User: The target is a glutaredoxin from Marinobacter, and the binder is an antibody Fv with a heavy and a light chain, each numbered sequentially from its own first residue.
Target sequence: MLHVFKRLFGDSTDTTNSEDSGSVHQQGLTLYYTPTCPFCAKVQWALVKHDLDIDKKNLLTSSGARDELVRGGGKPTVPCLRIERNGEDHWLYESDDIVAYLQKEAQANPRHQS
Starting binder: VH: EVQLVESGGGLIQPGGSLRLSCVVSGFTVSNSAMSWIRQAPGKGLEWVSVIFNDGMISYADSVKGRFTISRDSSQNTLYLQMNSLRAEDTAVYYCARYKPNGGAWGQGTLVTVSS VL: DIQMTQSPSPLSASVGDRVTITCQASQDVGDDANWYQQKPGKAPKLLIHDTSNLQAGVPSRFSGSGSGTDFTFTISSLQPEDIATYYCQQDRNPFQTFGGGTKVEIK

Modelled complex:
Amino acid sequence: MLHVFKRLFGDSTDTTNSEDSGSVHQQGLTLYYTPTCPFCAKVQWALVKHDLDIDKKNLLTSSGARDELVRGGGKPTVPCLRIERNGEDHWLYESDDIVAYLQKEAQANPRHQS
Amino acid sequence: EVQLVESGGGLIQPGGSLRLSCVVSGFTVSNSAMSWIRQAPGKGLEWVSVIFNDGMISYADSVKGRFTISRDSSQNTLYLQMNSLRAEDTAVYYCARYKPNGGAWGQGTLVTVSS
Amino acid sequence: DIQMTQSPSPLSASVGDRVTITCQASQDVGDDANWYQQKPGKAPKLLIHDTSNLQAGVPSRFSGSGSGTDFTFTISSLQPEDIATYYCQQDRNPFQTFGGGTKVEIK
Repeated sequence: MLHVFKRLFGDSTDTTNSEDSGSVHQQGLTLYYTPTCPFCAKVQWALVKHDLDIDKKNLLTSSGARDELVRGGGKPTVPCLRIERNGEDHWLYESDDIVAYLQKEAQANPRHQS
Repeated sequence: EVQLVESGGGLIQPGGSLRLSCVVSGFTVSNSAMSWIRQAPGKGLEWVSVIFNDGMISYADSVKGRFTISRDSSQNTLYLQMNSLRAEDTAVYYCARYKPNGGAWGQGTLVTVSS
Repeated sequence: DIQMTQSPSPLSASVGDRVTITCQASQDVGDDANWYQQKPGKAPKLLIHDTSNLQAGVPSRFSGSGSGTDFTFTISSLQPEDIATYYCQQDRNPFQTFGGGTKVEIK
């Protein structure tokens, strides 16, 4: 059982549920997706579960997004996560790998640790 | 305080249509994933549909093609349009806010599909 | 899609008894299992999220454990106010499937 992952979601405060609490925006992450892709839906649900707010590019509506994906990642398939870190871009494919990465990212930046 | 109030339930014949509403307060309806869950009388909970905070939608197979989830941020309201209703759709319908560490549920609205 | 099979149902116990409810997922859901309490005429209430994390204000007699496909919910010492139906739920994917429920009654 991975208990470190749970501290992000087990952080309880005396704060009321009346707040419209926003997601923690993560810099340097961009999800390339299409609205009808089931594997993309899996990744977007992981964003919901981990309360993560990242940049997203819909290949059908974002001008140039497909070209960026092919040029940087090497192929036009979705989902793909672009990771800008240490002055480098990493292009992560495969929905399960992306979900695992996002889970680790959420653990590294927990909200309201007390 | 977070509140969710469902309405629009009632008695309808098979093949009929109903639109359920869920007025929310204490948060903006589009800033959370929102779900419809139903419970047939004396039975368990069954997930029906979810609309993600970014607008993506999923449906249970049992309602796909007949039900439509939607929202209106200006009225802070979640909707469930139910078409081609069947007897097995008879249930209390709950709207719910998803949060990783605690959501909120309405008190439900009863839909009865009977001839 | 992912089915959650819950047992026992129903369950009768005495005040002070240890109550154990199990839930089995048809697929690996990691730690993405939640437990709800529903009292008659009321909406369900989340007690435990992500297998073992108690919600604020939930008494410490409630606990959860497990991972993967096998999950356990425990009431260490049943109280009269714990009469309710208990549901497990997975939220590994958007479908958020519930178990069939366990109605807990006092003997």
Every structure and every verdict here is a prediction model's reading of the interface, not something measured in a laboratory. The first mutation is heavy Phe52Arg. What does Phe52 do, and how does the mutant fare?

Expert: Phe52 sits in the second CDR loop of the heavy chain, where its ring lies against the target's Gln44 and Trp45. The Arg52 mutant scores below the starting design, so the start remains the best design so far. In the shifted pose Arg52 rests on the target's Val48 instead, and the neighbouring heavy Asp54 loses its hydrogen bond to Gln44 and its salt bridge with Lys56. Heavy Lys99 does gain a salt bridge with the target's Asp51, but that evidently doesn't compensate. A likely reason is that a flexible, charged side chain is a poor substitute for a greasy aromatic ring beside Trp45.

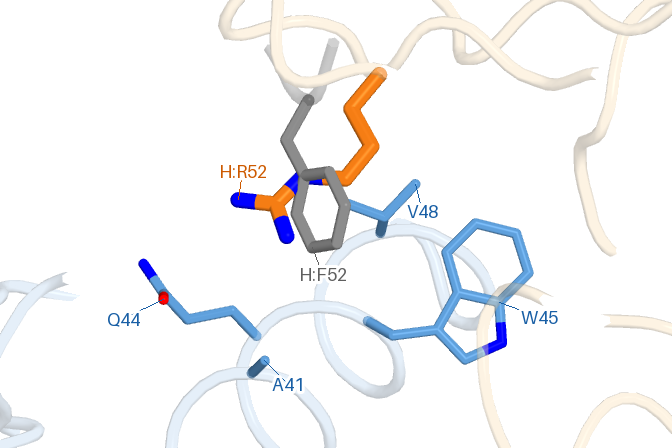
Heavy Phe52Arg, with the old side chain in gray, the new one in orange and the target's Ala41, Gln44, Trp45 and Val48 in blue. Each close-up shows one of several predicted models, with close polar atoms joined by dashes; the discussion ignores those that don't recur across predictions.

User: Next, two mutations together on the starting design: heavy Gly26Tyr and light Asp91Gly. What were those residues touching?

Expert: Heavy Gly26, in the first CDR loop, only grazes the target's Ser18, Glu19 and Asp20. Light Asp91, in the third light loop, does much more: its backbone hydrogen-bonds to Trp45, while its side chain lies against Lys49 and forms a salt bridge with it. The double mutant is predicted to bind more weakly, and it is not carried forward. Tyr26 makes only slight contact with Asn17 and Glu19. Gly91 keeps the backbone hydrogen bond but has no side chain to offer Lys49. Losing that negative charge beside a lysine probably hurts, though the pair can't show how much each mutation contributes.

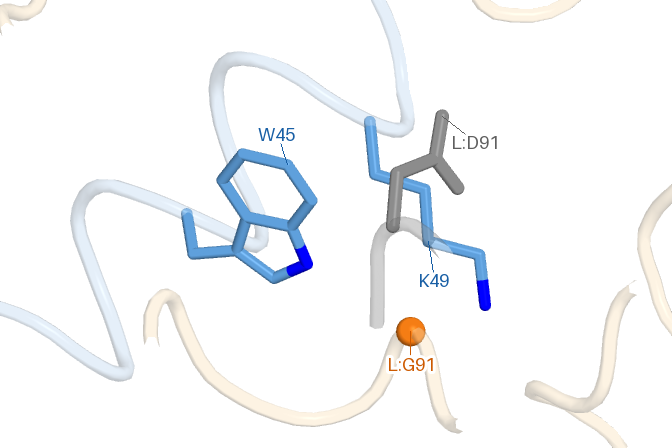
Light Asp91Gly, with the target's Trp45 and Lys49.

User: Still on the starting design, heavy Phe27Tyr adds just a hydroxyl group. Does the target notice?

Expert: Phe27 is in the first heavy loop and lies against the target's Asp20. With Tyr27, predicted binding is unchanged, so the starting design stays in front. The new side chain has no lasting contact with the target. As the pose shifts, heavy Met56 reaches Tyr33 and heavy Pro100 leaves Lys49. The contact with Asp20 seems to contribute little, which would explain why giving it up costs nothing visible.

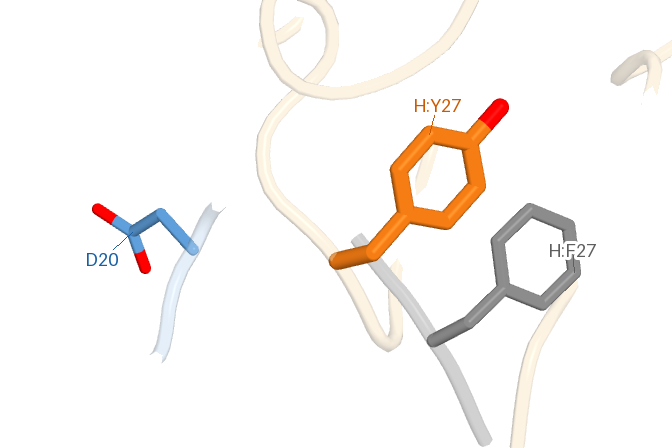
Heavy Phe27Tyr, near the target's Asp20.

User: What about heavy Gly26Asn, this time with no second mutation?

Expert: This is the same glycine at the edge of the interface, brushing Ser18, Glu19 and Asp20. The Asn26 mutant scores level with the best design so far and doesn't replace it. Asn26 has only a faint contact with Glu19. A small polar side chain appears to be tolerated here, probably because the position sits at the rim, where little depends on it.

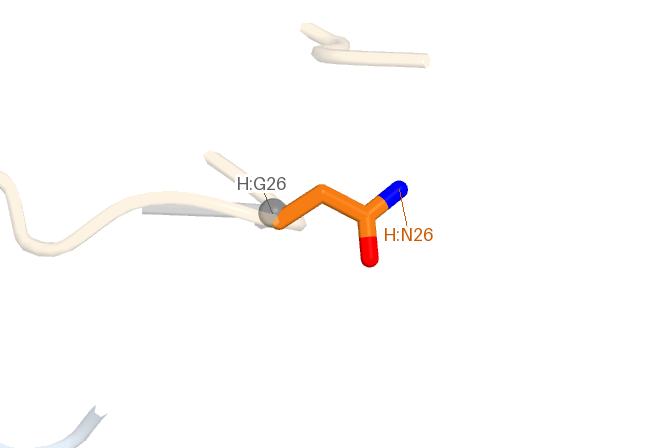
Heavy Gly26Asn, with the old binder laid onto the new pose and no target residue close enough to be drawn.

User: Then heavy Pro100Gly, in the third heavy loop. Proline is rigid and glycine is flexible, so what happens?

Expert: Pro100 rests against the target's Lys49. Replacing it leaves predicted binding about the same, and the starting design is still the one to beat. Gly100 makes only light contact with Val48 and Lys49, and heavy Asp54 loses its hydrogen bond to Gln44 in the shifted pose. The proline's contact with Lys49 is probably a minor one, since removing most of the side chain makes no clear difference.

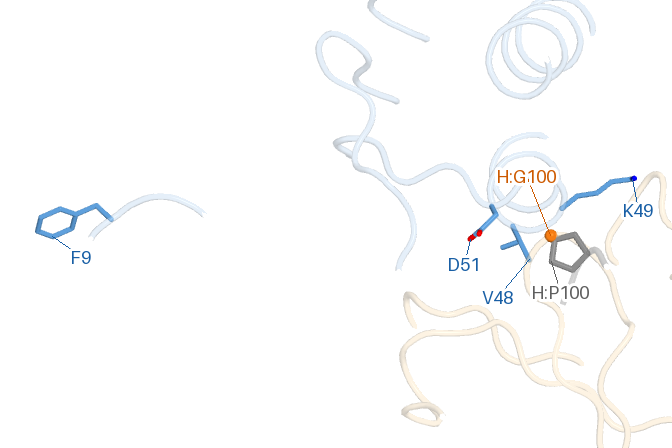
Heavy Pro100Gly, with the target's Phe9, Val48, Lys49 and Asp51.

User: Another pair on the starting design: heavy Gly26Arg with light Asp32Pro.

Expert: Gly26 is the rim residue again. Light Asp32, in the first light loop, lies against Lys49 and forms a salt bridge with it. Together the two mutations are predicted to impair binding, and the pair is dropped. Neither Arg26 nor Pro32 keeps a steady contact with the target. Elsewhere, heavy Asn53 picks up a hydrogen bond to Gln44 while heavy Asp54 loses its own. Proline can't supply the negative charge that Asp32 offered Lys49, which may be the main cost, but Arg26 could share the blame.

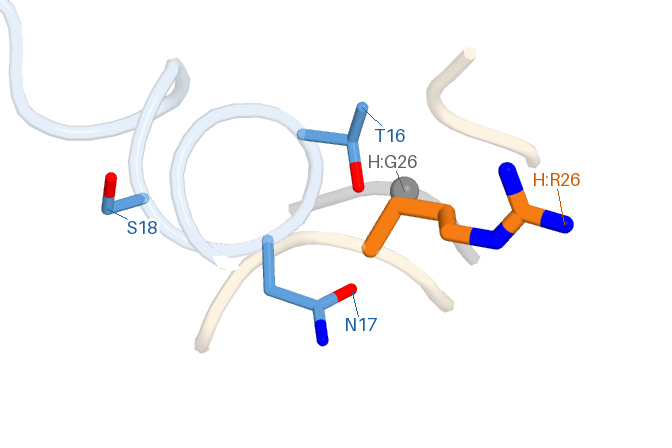
Heavy Gly26Arg, with the target's Thr16, Asn17 and Ser18.

User: Back to heavy position 52, now with Phe52His. Histidine is also a ring, but a smaller and more polar one.

Expert: In the starting design, Phe52 covers Gln44 and Trp45. With His52, predicted binding is unchanged, and the mutant isn't adopted. His52 still lies against Gln44 and Trp45 and also touches Val48. Unlike arginine, histidine keeps an aromatic ring at this spot, which may be why this design tolerates it.

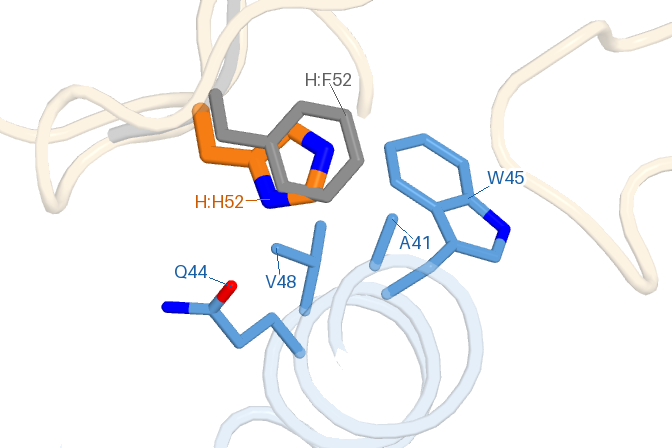
Heavy Phe52His in the starting design, with the target's Ala41, Gln44, Trp45 and Val48.

User: Now the light chain alone: Pro94His, in its third loop.

Expert: Pro94 packs against the target's Trp45. The His94 mutant scores above the starting design and becomes the best design so far. His94 lies against the same tryptophan, and in the adjusted pose heavy Phe52 now reaches Val48 too. Histidine's aromatic ring may simply be a better partner for Trp45 than proline's, although the contacts at this position look much the same before and after.

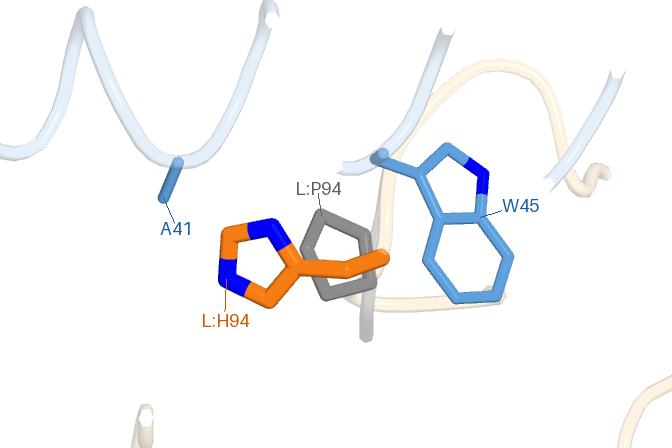
Light Pro94His, with the target's Ala41 and Trp45.

User: With light His94 in place, two neighbours in the second heavy loop change together: Asn53Asp and Asp54Ser. The negative charge in effect moves over by one position.

Expert: Before the change, Asn53 just touches Val48, while Asp54 hydrogen-bonds to Gln44 and forms a salt bridge with Lys56. The double mutant is predicted to bind more tightly, and it takes over as the best design so far. Asp53 now hydrogen-bonds to Gln44. Ser54 also hydrogen-bonds to Gln44, lies against Tyr33 and makes a backbone hydrogen bond to it. The small serine may let the loop sit closer to Tyr33, but the two mutations were never separated, so the gain belongs to the pair.

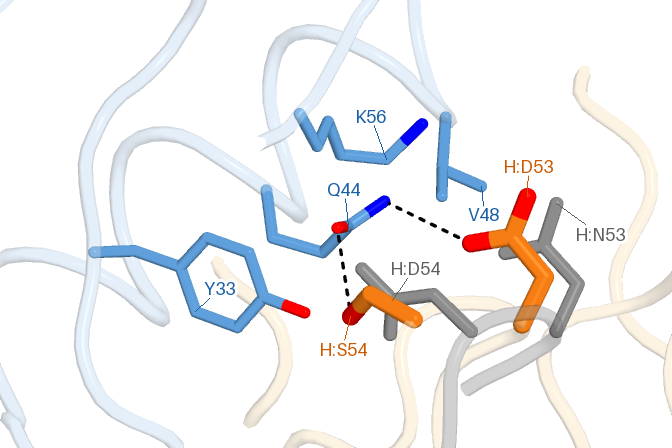
Heavy Asn53Asp and Asp54Ser, with the target's Tyr33, Gln44, Val48 and Lys56.

User: On that new design, heavy Ser54Asn is combined with light Asp91Phe. What is at stake?

Expert: Ser54 holds the contacts with Tyr33 and Gln44 just described, and light Asp91 has its backbone hydrogen bond to Trp45 and its salt bridge with Lys49. This mutant scores below the best design so far and is set aside. Asn54 keeps the serine's contacts and also packs on Gln44. Phe91 still lies against Lys49 but can't pair with its charge; light Asp50 loses its salt bridge with Lys49 as well, and light Arg92 ends up near that lysine, like charge facing like. The lost negative charge around Lys49 is the likelier cause, though asparagine's part remains untested.

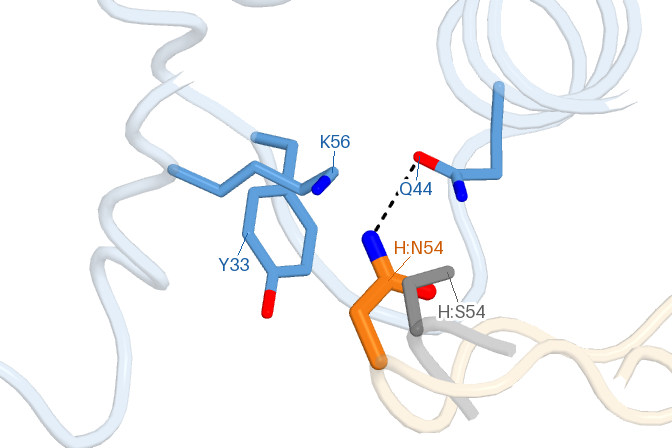
Heavy Ser54Asn, with the target's Tyr33, Gln44 and Lys56.

User: Light Asp91 changes again, to leucine, along with heavy Asn101Asp.

Expert: Heavy Asn101, in the third heavy loop, hydrogen-bonds to both the backbone and the side chain of the target's Ser114. Light Asp91 is still paired with Lys49. With both replaced, predicted binding is reduced, and the best design so far stands. Asp101 has no steady contact with the target. Leu91 turns to Trp45 and gives up Lys49, while light His94 moves off Trp45 onto Pro38. An uncharged leucine can't answer the lysine's charge, but the loss of the Ser114 hydrogen bonds could matter just as much.

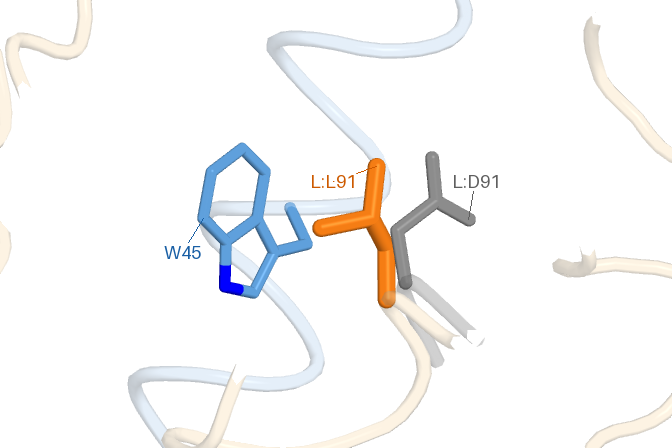
Light Asp91Leu, with the old binder laid onto the new pose and the target's Trp45.

User: A gentler one: heavy Thr28Ser, in the first heavy loop.

Expert: In the best design so far, Thr28 has no steady contact with the target. The Ser28 mutant shows no clear change in predicted binding, and it isn't carried forward. Ser28 makes no steady contact either. The two side chains are small and alike in polarity, so a neutral result is unsurprising.

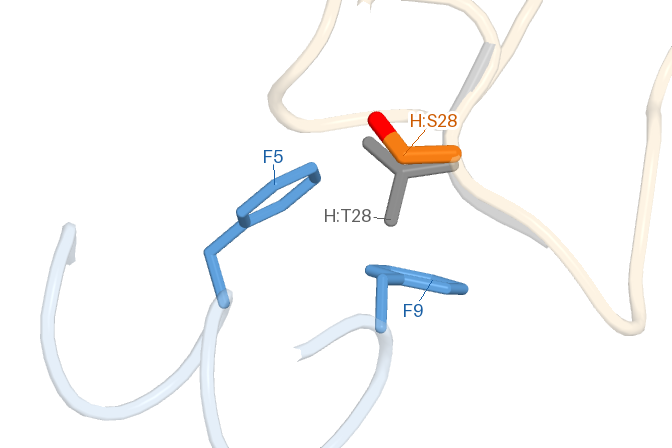
Heavy Thr28Ser, with the old binder laid onto the new pose and the target's Phe5 and Phe9.

User: Heavy Gly55 comes right after Ser54. What if it becomes isoleucine, adding a greasy side chain beside Pro35?

Expert: Gly55 only skims the target's Pro35. The Ile55 mutant is predicted to bind more weakly, so glycine stays. Ile55 does pack on Tyr33 and Pro35, yet Ser54 loses both its backbone hydrogen bond to Tyr33 and its packing there, and heavy Ala33 comes away from Val48. The added bulk probably displaces its neighbours, costing more than it brings.

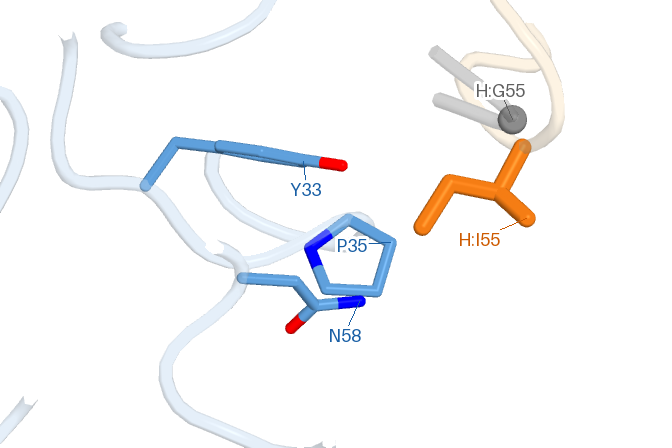
Heavy Gly55Ile, with the target's Tyr33, Pro35 and Asn58.

User: Would an aromatic do differently at the same place, as in heavy Gly55Tyr?

Expert: The starting point is the same: a glycine with only a light touch on Pro35. This mutant also scores below the best design so far and goes no further. Tyr55 packs on Pro35, but Ser54 loses its contacts with Tyr33 and its hydrogen bond to Gln44. As with isoleucine, the new side chain gains a contact of its own while its neighbour loses several, which again suggests that bulk is the problem.

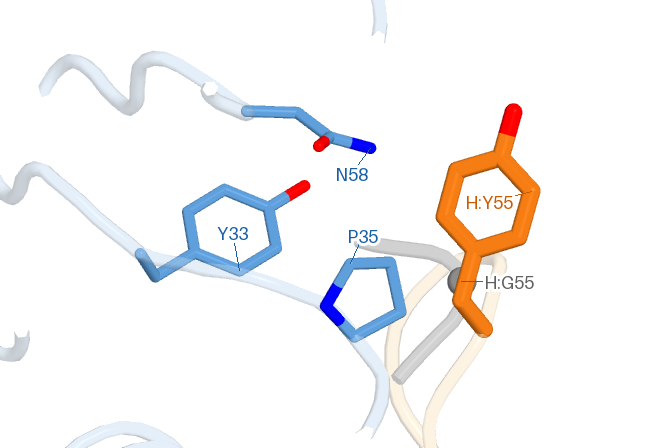
Heavy Gly55Tyr, with the target's Tyr33, Pro35 and Asn58.

User: Next, heavy Asp53Trp, a large ring in place of a small acid.

Expert: Asp53 hydrogen-bonds to Gln44. With Trp53, predicted binding is reduced, and aspartate is kept. Trp53 packs broadly on Gln44 and Lys56, but Ser54 loses its backbone hydrogen bond to Tyr33. Near the basic Lys56, a small negative side chain is probably worth more than a large neutral surface.

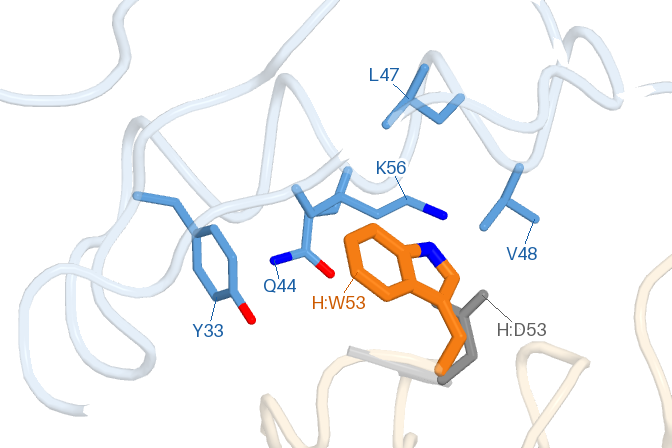
Heavy Asp53Trp, with the target's Tyr33, Gln44, Leu47, Val48 and Lys56.

User: And heavy Asp53Tyr, which is smaller than tryptophan and has a hydroxyl group?

Expert: It replaces the same aspartate and the same hydrogen bond to Gln44. The Tyr53 mutant is likewise predicted to impair binding, leaving the best design so far in place. Tyr53 lies against Lys56 and no longer contacts Gln44. The hydroxyl doesn't rescue it, which fits the idea that the acid's charge and small size are what suit this spot.

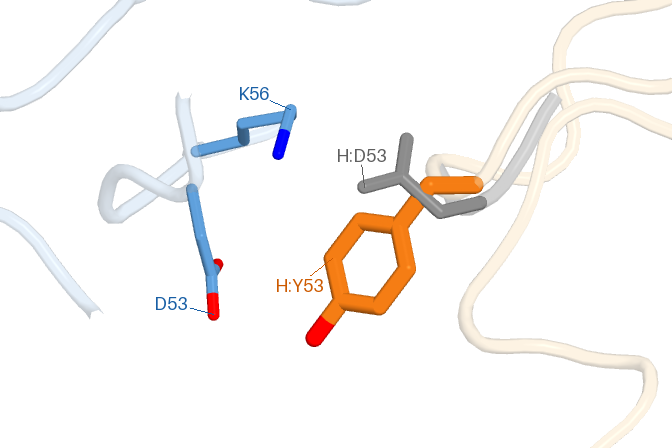
Heavy Asp53Tyr, with the old binder laid onto the new pose and the target's Asp53 and Lys56.

User: Heavy Ile57Thr lies at the far end of that loop. Does it reach the target at all?

Expert: Hardly: Ile57 has only a marginal contact with Pro35. Even so, the Thr57 mutant is predicted to improve binding, and it becomes the best design so far. Thr57 touches Pro35 just as lightly. In the shifted pose heavy Tyr98 gains a hydrogen bond to Lys49, but nothing at position 57 itself accounts for the gain, so its cause stays open.

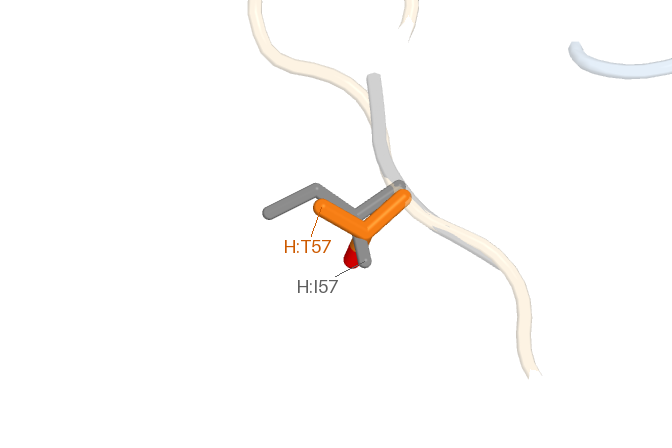
Heavy Ile57Thr, with the old binder laid onto the new pose and no target residue close enough to be drawn.

User: Heavy Phe52His returns, now on this improved design. Is the answer the same as before?

Expert: Phe52 has more to lose here, since it now packs on Ala41, Gln44, Trp45 and Val48. This time the mutant scores far below the best design so far, and phenylalanine stays. His52 keeps only Gln44 and Trp45, and Ser54 loses its backbone hydrogen bond to Tyr33. The smaller, more polar ring probably fills this greasy patch less well, and the price appears to depend on how fully the rest of the design uses it.

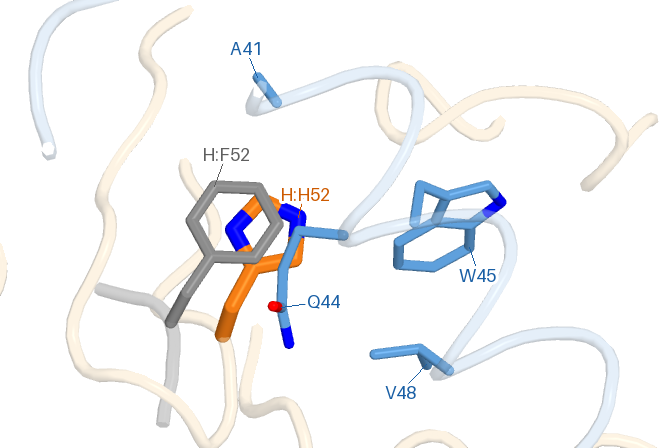
Heavy Phe52His in the improved design, with the target's Ala41, Gln44, Trp45 and Val48.

User: So which design finishes best, and what does this target want from a binder?

Expert: The best overall is the design carrying light Pro94His and heavy Asn53Asp, Asp54Ser and Ile57Thr, which is predicted to bind far better than the start.
Final binder: VH: EVQLVESGGGLIQPGGSLRLSCVVSGFTVSNSAMSWIRQAPGKGLEWVSVIFDSGMTSYADSVKGRFTISRDSSQNTLYLQMNSLRAEDTAVYYCARYKPNGGAWGQGTLVTVSS VL: DIQMTQSPSPLSASVGDRVTITCQASQDVGDDANWYQQKPGKAPKLLIHDTSNLQAGVPSRFSGSGSGTDFTFTISSLQPEDIATYYCQQDRNHFQTFGGGTKVEIK

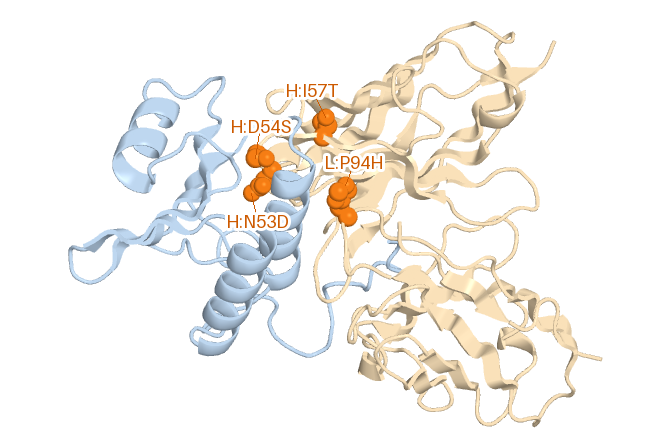
The whole final complex, with the target in pale blue, the binder in pale orange and the side chains that differ from the start as orange spheres.

The predictions favor a binder that covers the helix running from the target's Cys40 to Lys49 and the loop just before it. Heavy position 52 wants a large, greasy aromatic: arginine scores worse, and histidine goes from neutral to very costly as the design improves. Light position 94 favors histidine against Trp45.

Around Lys49, the binder should present negative charge. Light Asp32, Asp50 and Asp91 all form salt bridges with it in the final model. Every replacement of Asp91 scores worse, as does the one replacement of Asp32, but always alongside another mutation, so this lesson is likely rather than proven.

At heavy 53, a small acid suits Gln44 and Lys56, and in the final model it forms a salt bridge with Lys56; tryptophan and tyrosine both score worse. Serine at heavy 54 serves Tyr33 and Gln44, though its benefit was seen only together with Asp53. Heavy 55 should stay glycine, because bulk there disturbs Ser54. Threonine is favored at heavy 57 for reasons the contacts don't reveal.

Heavy 27, 28 and 100 tolerate the single changes tried, as heavy 26 does asparagine, so they look like poor places to seek large gains. Above all, avoid trading the acids near Lys49 and Lys56 for neutral side chains, and don't count a new contact as progress when it costs the neighbours theirs.